Side-chain changes in a nanobody against RadC

The target was the DNA repair protein RadC from Negativicutes, possibly a single domain of it: MNKDKPLMVRDLPTGERPREKLLSAGANNLSNAELLAILLRTGTKEDSVLRVAEKLLTQQKMYNGVCSLVNLSPQEMSKVKGIGIVKAVTICAALELGKRMLQQTVENEKIINSPATLAEFLMPRLRFEQKEQFMVVLLNMKNHIIANPVISVGSLNSAIVDAREIFKVAINYSAAALIMVHNHPSGDPTPSTEDINVTNKIAEAGNILDIKVLDHLIIGNDKYISLKEQGFF

The starting nanobody, numbered sequentially rather than by an antibody scheme, was: QVQLVESGGGLVRPGGSLRLSCAASGSSVSIYVMGWYRQAPGKQRELVARILTSGSTKYADSVKGRFTISRDNAKNAVYLQMNSLKPEDTAVYYCNAEGWIDRSEEYWGQGTQVTVSS

In silico complex, binder last:
């Protein structure tokens, strides 16, 4: 009976090594074992870190995949050879962050169903800003917020607001639609001609890309204007 | 689904006043742009007044200073106070609700008749 040595991660082509694969192809292209291998960092003399990760993922018979880890204590994880208490704590911390992200998504699932509601959500963050911040609120197919990144800081105009940057971010988040938002540090949310012009240009690009621009909110000091409700686009 | 029911119409003499009410059910009026429209016989329906989700109001030039739109979120209702009525205000008045990001979401009431006549 022939026994092969386990294939170690350093024996893989560079593009197949988990860390290098994550950098080149993105985390979504890694298996659960590959993601865990990055967190574990090292295996044992007898098992590669990928093999150790596979053993951890299959330890619970009643669950499949990463869900098998949900109820494991660090002590239970450390029963897998190659996973000491330090590695187990690292995995538990990562899982806890994931649980908190899921819980926050559920809490935020409620309701951006009007400009007033969205403005109330964003007002504490934006009303005191000393510079104009331009952001997009990214929405999924069910009109739930999936992210609200800042795109640029500074005066809003067609030279600064780049459609490529907006839609690159929207595509990265798999957004179905977006809402443009920026603040006026003066506190007066009245739109400028340039605010309207930029809105129309970005809305046209969104129509071509099938990522609709649903509105543009301008946030002032405890006031806001929705360009859509005002009839500007 | 939102249902809108208007009331308060009737016959009034020139210079008189009426208050129209629009009761909503199925959803809150606070999330819609609410409006009053009117249609006289043989004419197209025209905007009279709008109240935005922010509370800002807009009026047709023909009614500015005489009509006031308001919203009561607790009663889930929208009102149109009509003062200094003229014969040309005679029409069927309709309540309207427009959704924000779902552009196809628009609701109309059945209308209430306002007649201004000697």
């Amino acid at each position: 009976m022939n026994k092969d040595k386990p294939l170690m991660v350093r024996d893989l082509p560079t593009g197949e090594r988990p860390r290098e694969k994550l950098l080149s192809a993105g985390a979504n292209n890694l298996s659960n074992a590959e993601l865990l291998a990055i967190l574990l960092r090292t295996g044992t003399k007898e098992d590669s870190v990928l093999r150790v990760a596979e053993k951890l993922l299959t330890q619970q018979k009643m669950y499949n995949g990463v869900c098998s880890l949900v109820n494991l204590s660090p002590q239970e994880m450390s029963k897998v050879k190659g996973i000491g208490i330090v590695k187990a704590v690292t995995i538990c911390a990562a899982l806890e962050l994931g649980k908190r992200m899921l819980q926050q998504t559920v809490e935020n699932e409620k309701i951006i169903n009007s400009p007033a509601t969205l403005a109330e959500f964003l007002m504490p963050r934006l009303r005191f800003e000393q510079k104009e911040q331009f952001m997009v609120v990214l929405l999924n197919m069910k009109n739930h917020i999936i992210a609200n990144p800042v795109i640029s800081v500074g005066s809003l105009n067609s030279a600064i607001v780049d459609a490529r940057e907006i839609f690159k971010v929207a595509i990265n988040y798999s957004a179905a639609a977006l809402i443009m938002v920026h603040n006026h540090p003066s506190g007066d949310p009245t739109p400028s001609t340039e605010d309207i012009n930029v809105t129309n240009k970005i809305a046209e690009a969104g129509n071509i890309l099938d990522i609709k621009v649903l509105d543009h909110l301008i946030i002032g000091n405890d006031k806001y204007i929705s360009l859509k409700e005002q009839g500007f686009f | 689904q939102v249902q809108l029911v208007e009331s308060g119409g009737g016959l009034v003499r020139p210079g008189g006043s009426l208050r129209l009410s629009c009761a909503a059910s199925g959803s809150s009026v606070s999330i819609y742009v609410m409006g009053w429209y009117r249609q006289a016989p043989g004419k197209q329906r025209e905007l009279v007044a709008r109240i935005l989700t922010s509370g800002s109001t807009k009026y047709a030039d023909s009614v500015k200073g005489r009509f006031t739109i308001s919203r009561d979120n607790a009663k889930n209702a929208v009102y149109l106070q009509m003062n200094s009525l003229k014969p040309e205000d005679t029409a069927v008045y309709y309540c309207n609700a427009e959704g924000w990001i779902d552009r196809s979401e628009e609701y109309w009431g059945q209308g209430t008749q306002v007649t201004v006549s000697s």

Every structure and binding outcome described here was computed, not measured.

The first trial combined Val33→His, Thr53→His and Trp100→Ile in the binder, and was predicted to disfavor binding strongly. Val33 in CDR1 had rested against the target's Glu229, and Thr53 in CDR2 had hydrogen-bonded to Tyr224 and Glu229. Trp100 in CDR3 had covered a largely hydrophobic patch including Ile112, Pro115, Leu118 and Ile179, with a hydrogen bond to Asp215. The variant could not be placed reliably, and no single change could be blamed. The starting design was kept.

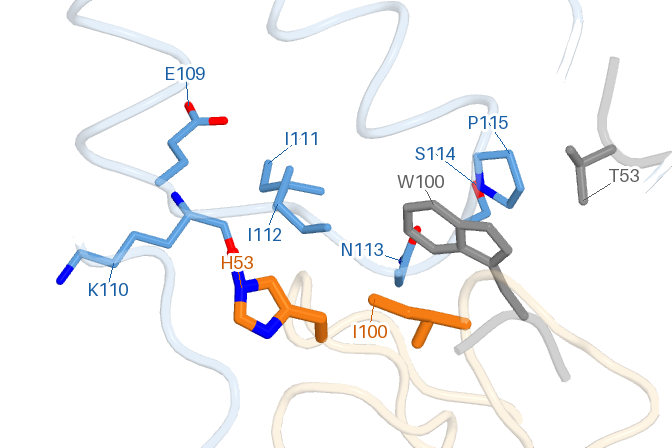
Trp100→Ile and Thr53→His with target residues Glu109 through Pro115; old side chains are gray, new ones orange and the target's residues blue. Only one of the repeated predictions is pictured each time, with dashes for its possible hydrogen bonds; the discussion ignores those that don't recur across predictions.

With Ser54→Lys in CDR2, predicted binding worsened. The serine had lain against the target's Tyr224 and hydrogen-bonded to it through its own main chain. Lysine bonded to the tyrosine's backbone instead, while the binder's Thr53 lost hydrogen bonds to Tyr224 and Glu229. The long side chain probably unsettled the loop, and it was dropped.

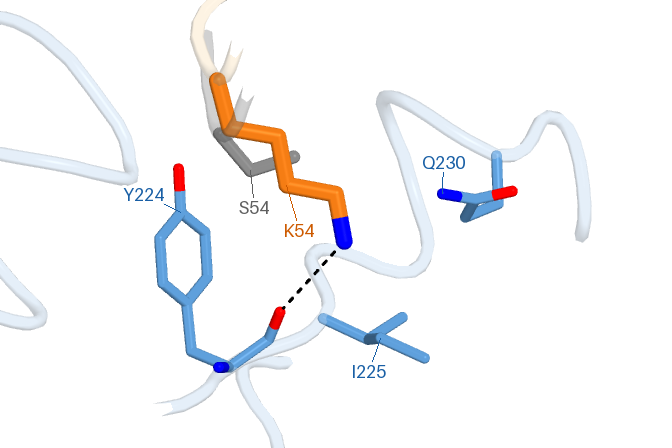
Ser54→Lys with the target's Tyr224, Ile225 and Gln230.

The next change was Ser56→Asp, also in CDR2, and predicted affinity improved. Serine had made no consistent contact, whereas aspartate hydrogen-bonded to the target's Gln230. A carboxylate is a good acceptor for a glutamine amide, which plausibly explained the gain. This became the best design so far.

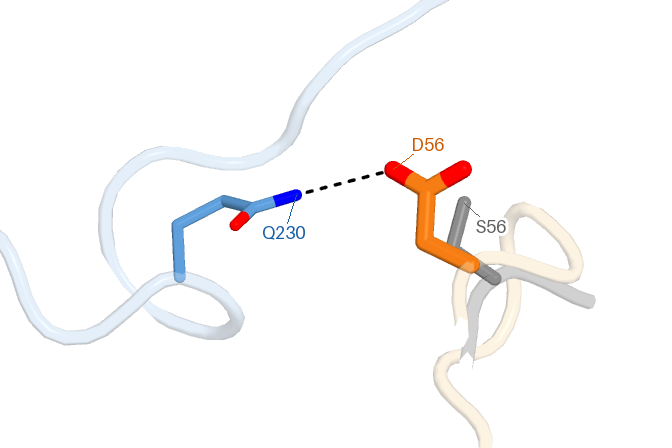
Ser56→Asp with the target's Gln230.

Modelled binding of the CDR2 variant Leu52→His trailed that of the best design so far. Histidine kept the leucine's contacts with the target's Glu229 and Gln230 and added a hydrogen bond to the Glu229 backbone. The contacts alone did not account for the decline. Leucine stayed.

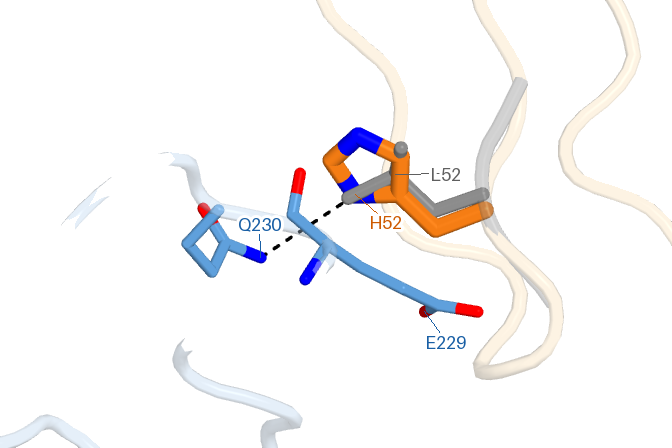
Leu52→His with the target's Glu229 and Gln230.

Ser54→Leu was evaluated next, and the prediction was strongly unfavorable. Leucine still touched the target's Tyr224, but the main-chain hydrogen bond was gone. The binder also lost the bonds from Thr53 to Tyr224 and from Lys58 to Gln230. As with lysine, a bulkier residue seemed to disturb the polar network around it, so serine was retained.

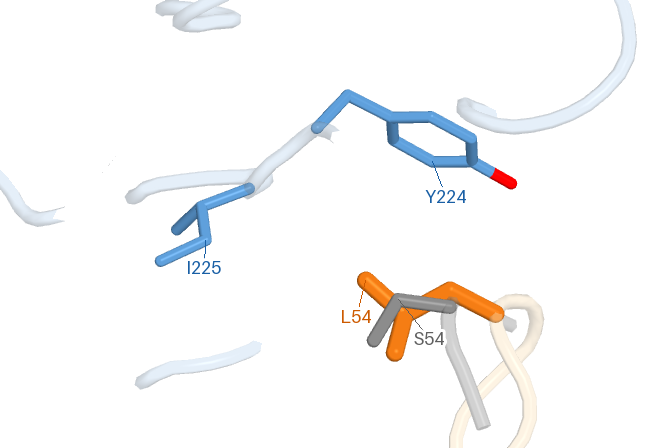
Ser54→Leu with the target's Tyr224 and Ile225.

Applied to the best design so far, Arg103→Glu in CDR3 was predicted to favor binding. The arginine had sat close to the target's Lys212 and Lys228, positive charge against positive charge. Glutamate formed a salt bridge with Lys212. Nearby, the backbone of the binder's Trp100 gained a hydrogen bond to Lys228, and Ile101 reached the target's Ile112. Reversing the charge probably let the loop settle closer, and the change was carried forward.

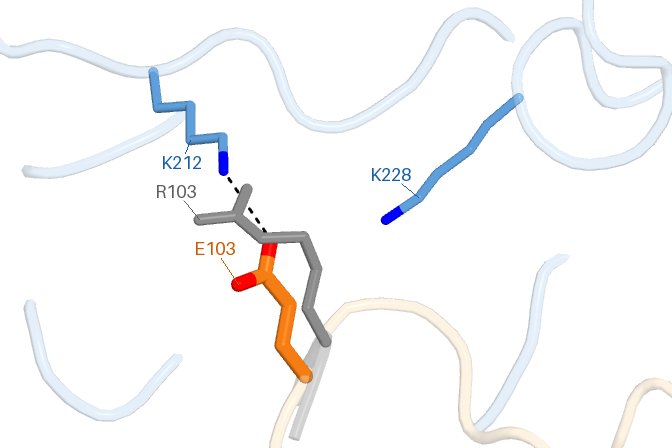
Arg103→Glu with the target's Lys212 and Lys228.

For the binder's Leu52→Tyr, the computed verdict was much worse binding. Like histidine, tyrosine stayed against the target's Glu229 and bonded to its backbone, but this time the binder's Lys58 lost its hydrogen bond to Gln230. Both results suggested that a ring fitted here less well than leucine, which was kept.

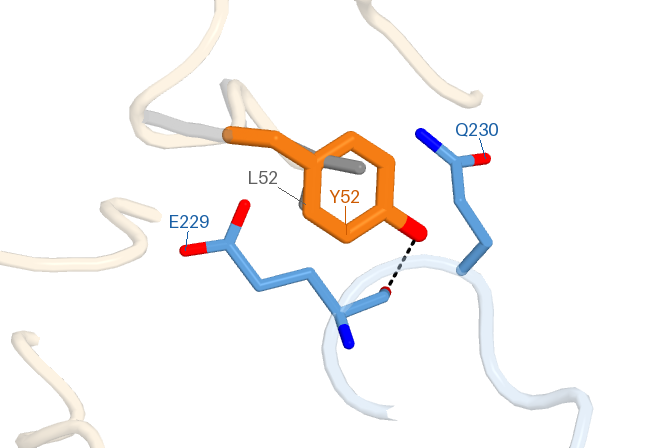
Leu52→Tyr with the target's Glu229 and Gln230.

Then came Glu103→Tyr, and predicted affinity worsened. The salt bridge to the target's Lys212 disappeared, the tyrosine found no lasting partner, and the Trp100 backbone let go of Lys228. This implied that the negative charge contributed something beyond the removal of arginine. Glutamate remained.

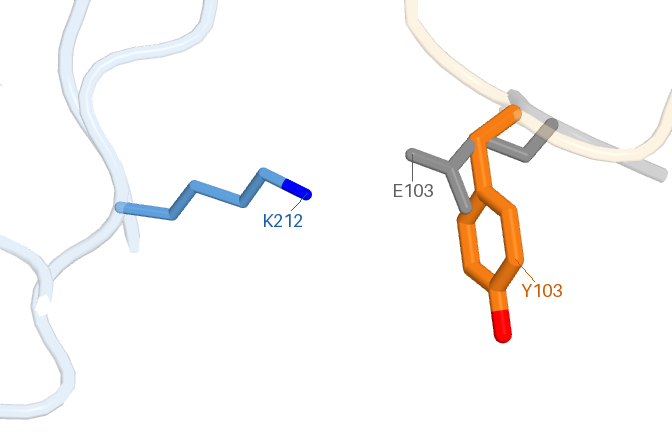
Glu103→Tyr with the target's Lys212.

With Ile31→Leu, Ser54→Asn and Ile101→Leu together, predicted binding surpassed that of the best design so far. In CDR1, Leu31 touched the target's Asn113 and Ser114 just as isoleucine had. Asn54 kept the main-chain hydrogen bond to Tyr224 and added one to that residue's backbone. In CDR3, Leu101 retained Ile112, Asn143 and Leu214 and also reached Ile179. Either new contact could have helped, but the trial did not separate the changes. All three were carried forward.

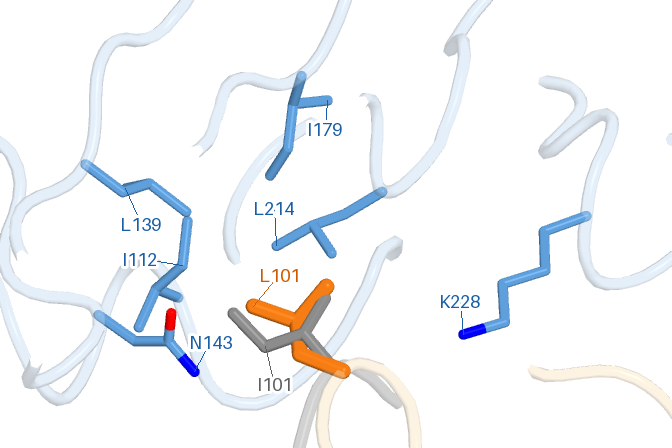
Ile101→Leu with the target's Ile112, Leu139, Asn143, Ile179, Leu214 and Lys228.

When Asn54→Arg was tested, the computed effect on binding was strongly unfavorable. Arginine still bonded to the backbone of the target's Tyr224, but the main chains of binder residues 53 and 54 both lost their bonds to that tyrosine. Leu31 also left the target's Ser114, and Leu52 left Gln230. Again, a large side chain appeared to displace its neighbors. Asparagine was kept.

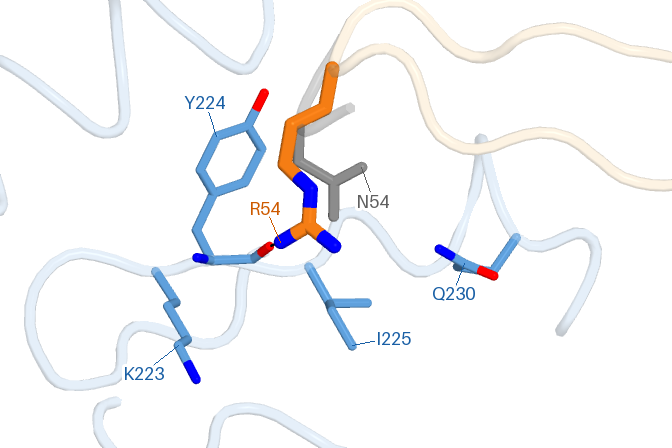
Asn54→Arg with the target's Lys223, Tyr224, Ile225 and Gln230.

In the best design so far, Leu101→Val was predicted to be roughly neutral for binding. The shorter valine held on to the target's Asn143 and Leu214 but no longer reached Ile112 or Ile179. Those contacts therefore seemed to matter little, which cautioned against crediting Leu101 for the earlier gain. Leucine remained in place.

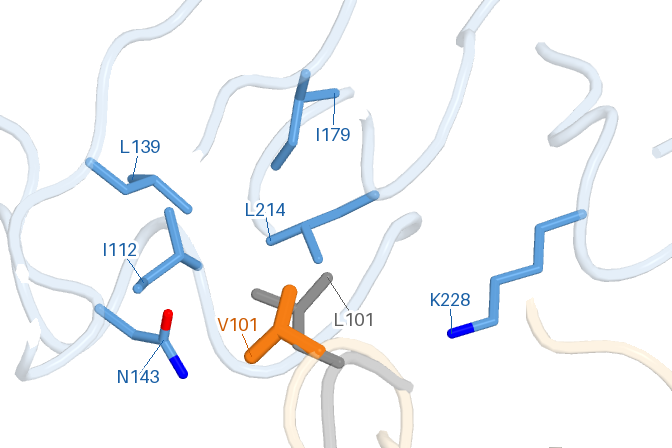
Leu101→Val with the target's Ile112, Leu139, Asn143, Ile179, Leu214 and Lys228.

For Asn54→Phe, Asp56→Ala and Trp100→Tyr combined, modelled binding worsened sharply. The original residues had hydrogen-bonded to the target's Tyr224, Gln230 and Asp215, respectively, and the tryptophan had supplied broad hydrophobic contact. No dependable binding geometry emerged, so the new contacts could not be read or the loss apportioned. None of the changes was kept.

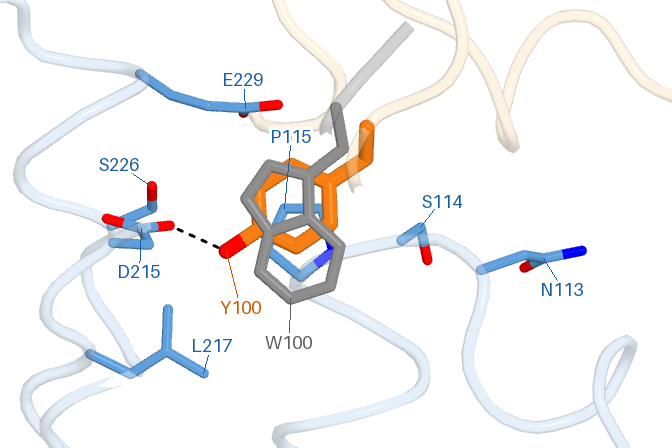
Trp100→Tyr with target residues including Pro115, Asp215, Leu217 and Glu229.

Trp100→Ser was tried alone, and predicted affinity fell. Serine touched the target's Pro115 and hydrogen-bonded to Glu229, but gave up Ile112, Leu118, Ile179 and the bonds to Asp215 and Lys228. The binder's Leu101 picked up Asn113 and Ser114, while Leu31 lost Asn113 and Thr53 lost Pro115. A small polar residue apparently could not replace the indole's broad surface, and tryptophan stayed.

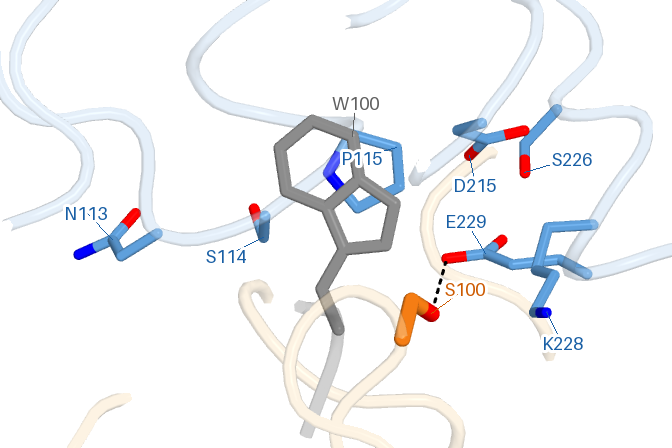
Trp100→Ser with target residues including Pro115, Asp215, Lys228 and Glu229.

Computed binding of the Glu103→Ile variant fell short of the best design so far. In that design the glutamate no longer held a steady salt bridge and only grazed the target's Lys228. Isoleucine merely brushed Asn143, and the binder's Leu101 lost Ile179. These small differences explained little, though the result fitted a general preference for negative charge near the target's lysines. Glutamate was retained.

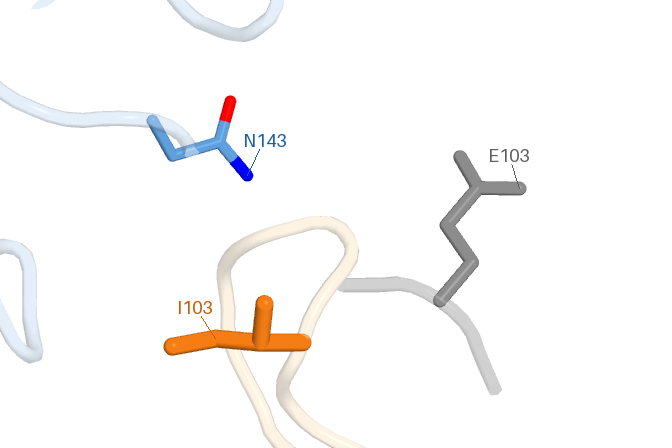
Glu103→Ile with the target's Asn143, the old binder laid onto the new pose.

The best design overall carried Ile31→Leu, Ser54→Asn, Ser56→Asp, Ile101→Leu and Arg103→Glu. It was predicted to bind far better than the starting nanobody, with a confidently modelled interface.

Its sequence was: QVQLVESGGGLVRPGGSLRLSCAASGSSVSLYVMGWYRQAPGKQRELVARILTNGDTKYADSVKGRFTISRDNAKNAVYLQMNSLKPEDTAVYYCNAEGWLDESEEYWGQGTQVTVSS

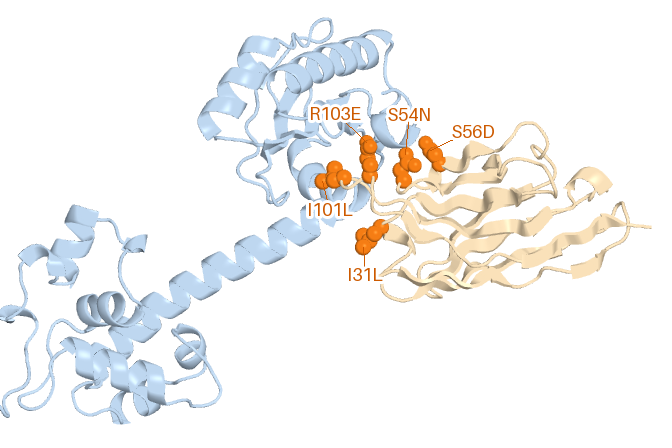
The whole final complex, with the target pale blue, the binder pale orange and the side chains that differ from the start as orange spheres.

The predictions favored a binder that paired hydrophobic contact from CDR3 with hydrogen bonds from CDR2. In CDR3, that meant tryptophan at 100, covering the target's Ile112, Pro115, Leu118 and Ile179 and bonding to Asp215. An aliphatic residue suited 101, with valine about as good as leucine, and glutamate suited 103, near the target's Lys212 and Lys228.

Along the target's Tyr224, Glu229 and Gln230, the favored CDR2 had leucine at 52, a small polar residue such as asparagine or serine at 54, and aspartate at 56. Thr53 and Lys58 completed that network, while Leu31 and Val33 in CDR1 lay against the target's Asn113, Ser114 and Glu229, though none of these binder positions was varied alone. The predictions argued against rings at 52, long or bulky side chains at 54, giving up the tryptophan at 100, and positive or hydrophobic residues at 103. An added hydrogen bond did not by itself mean better predicted binding, particularly when neighboring contacts were lost.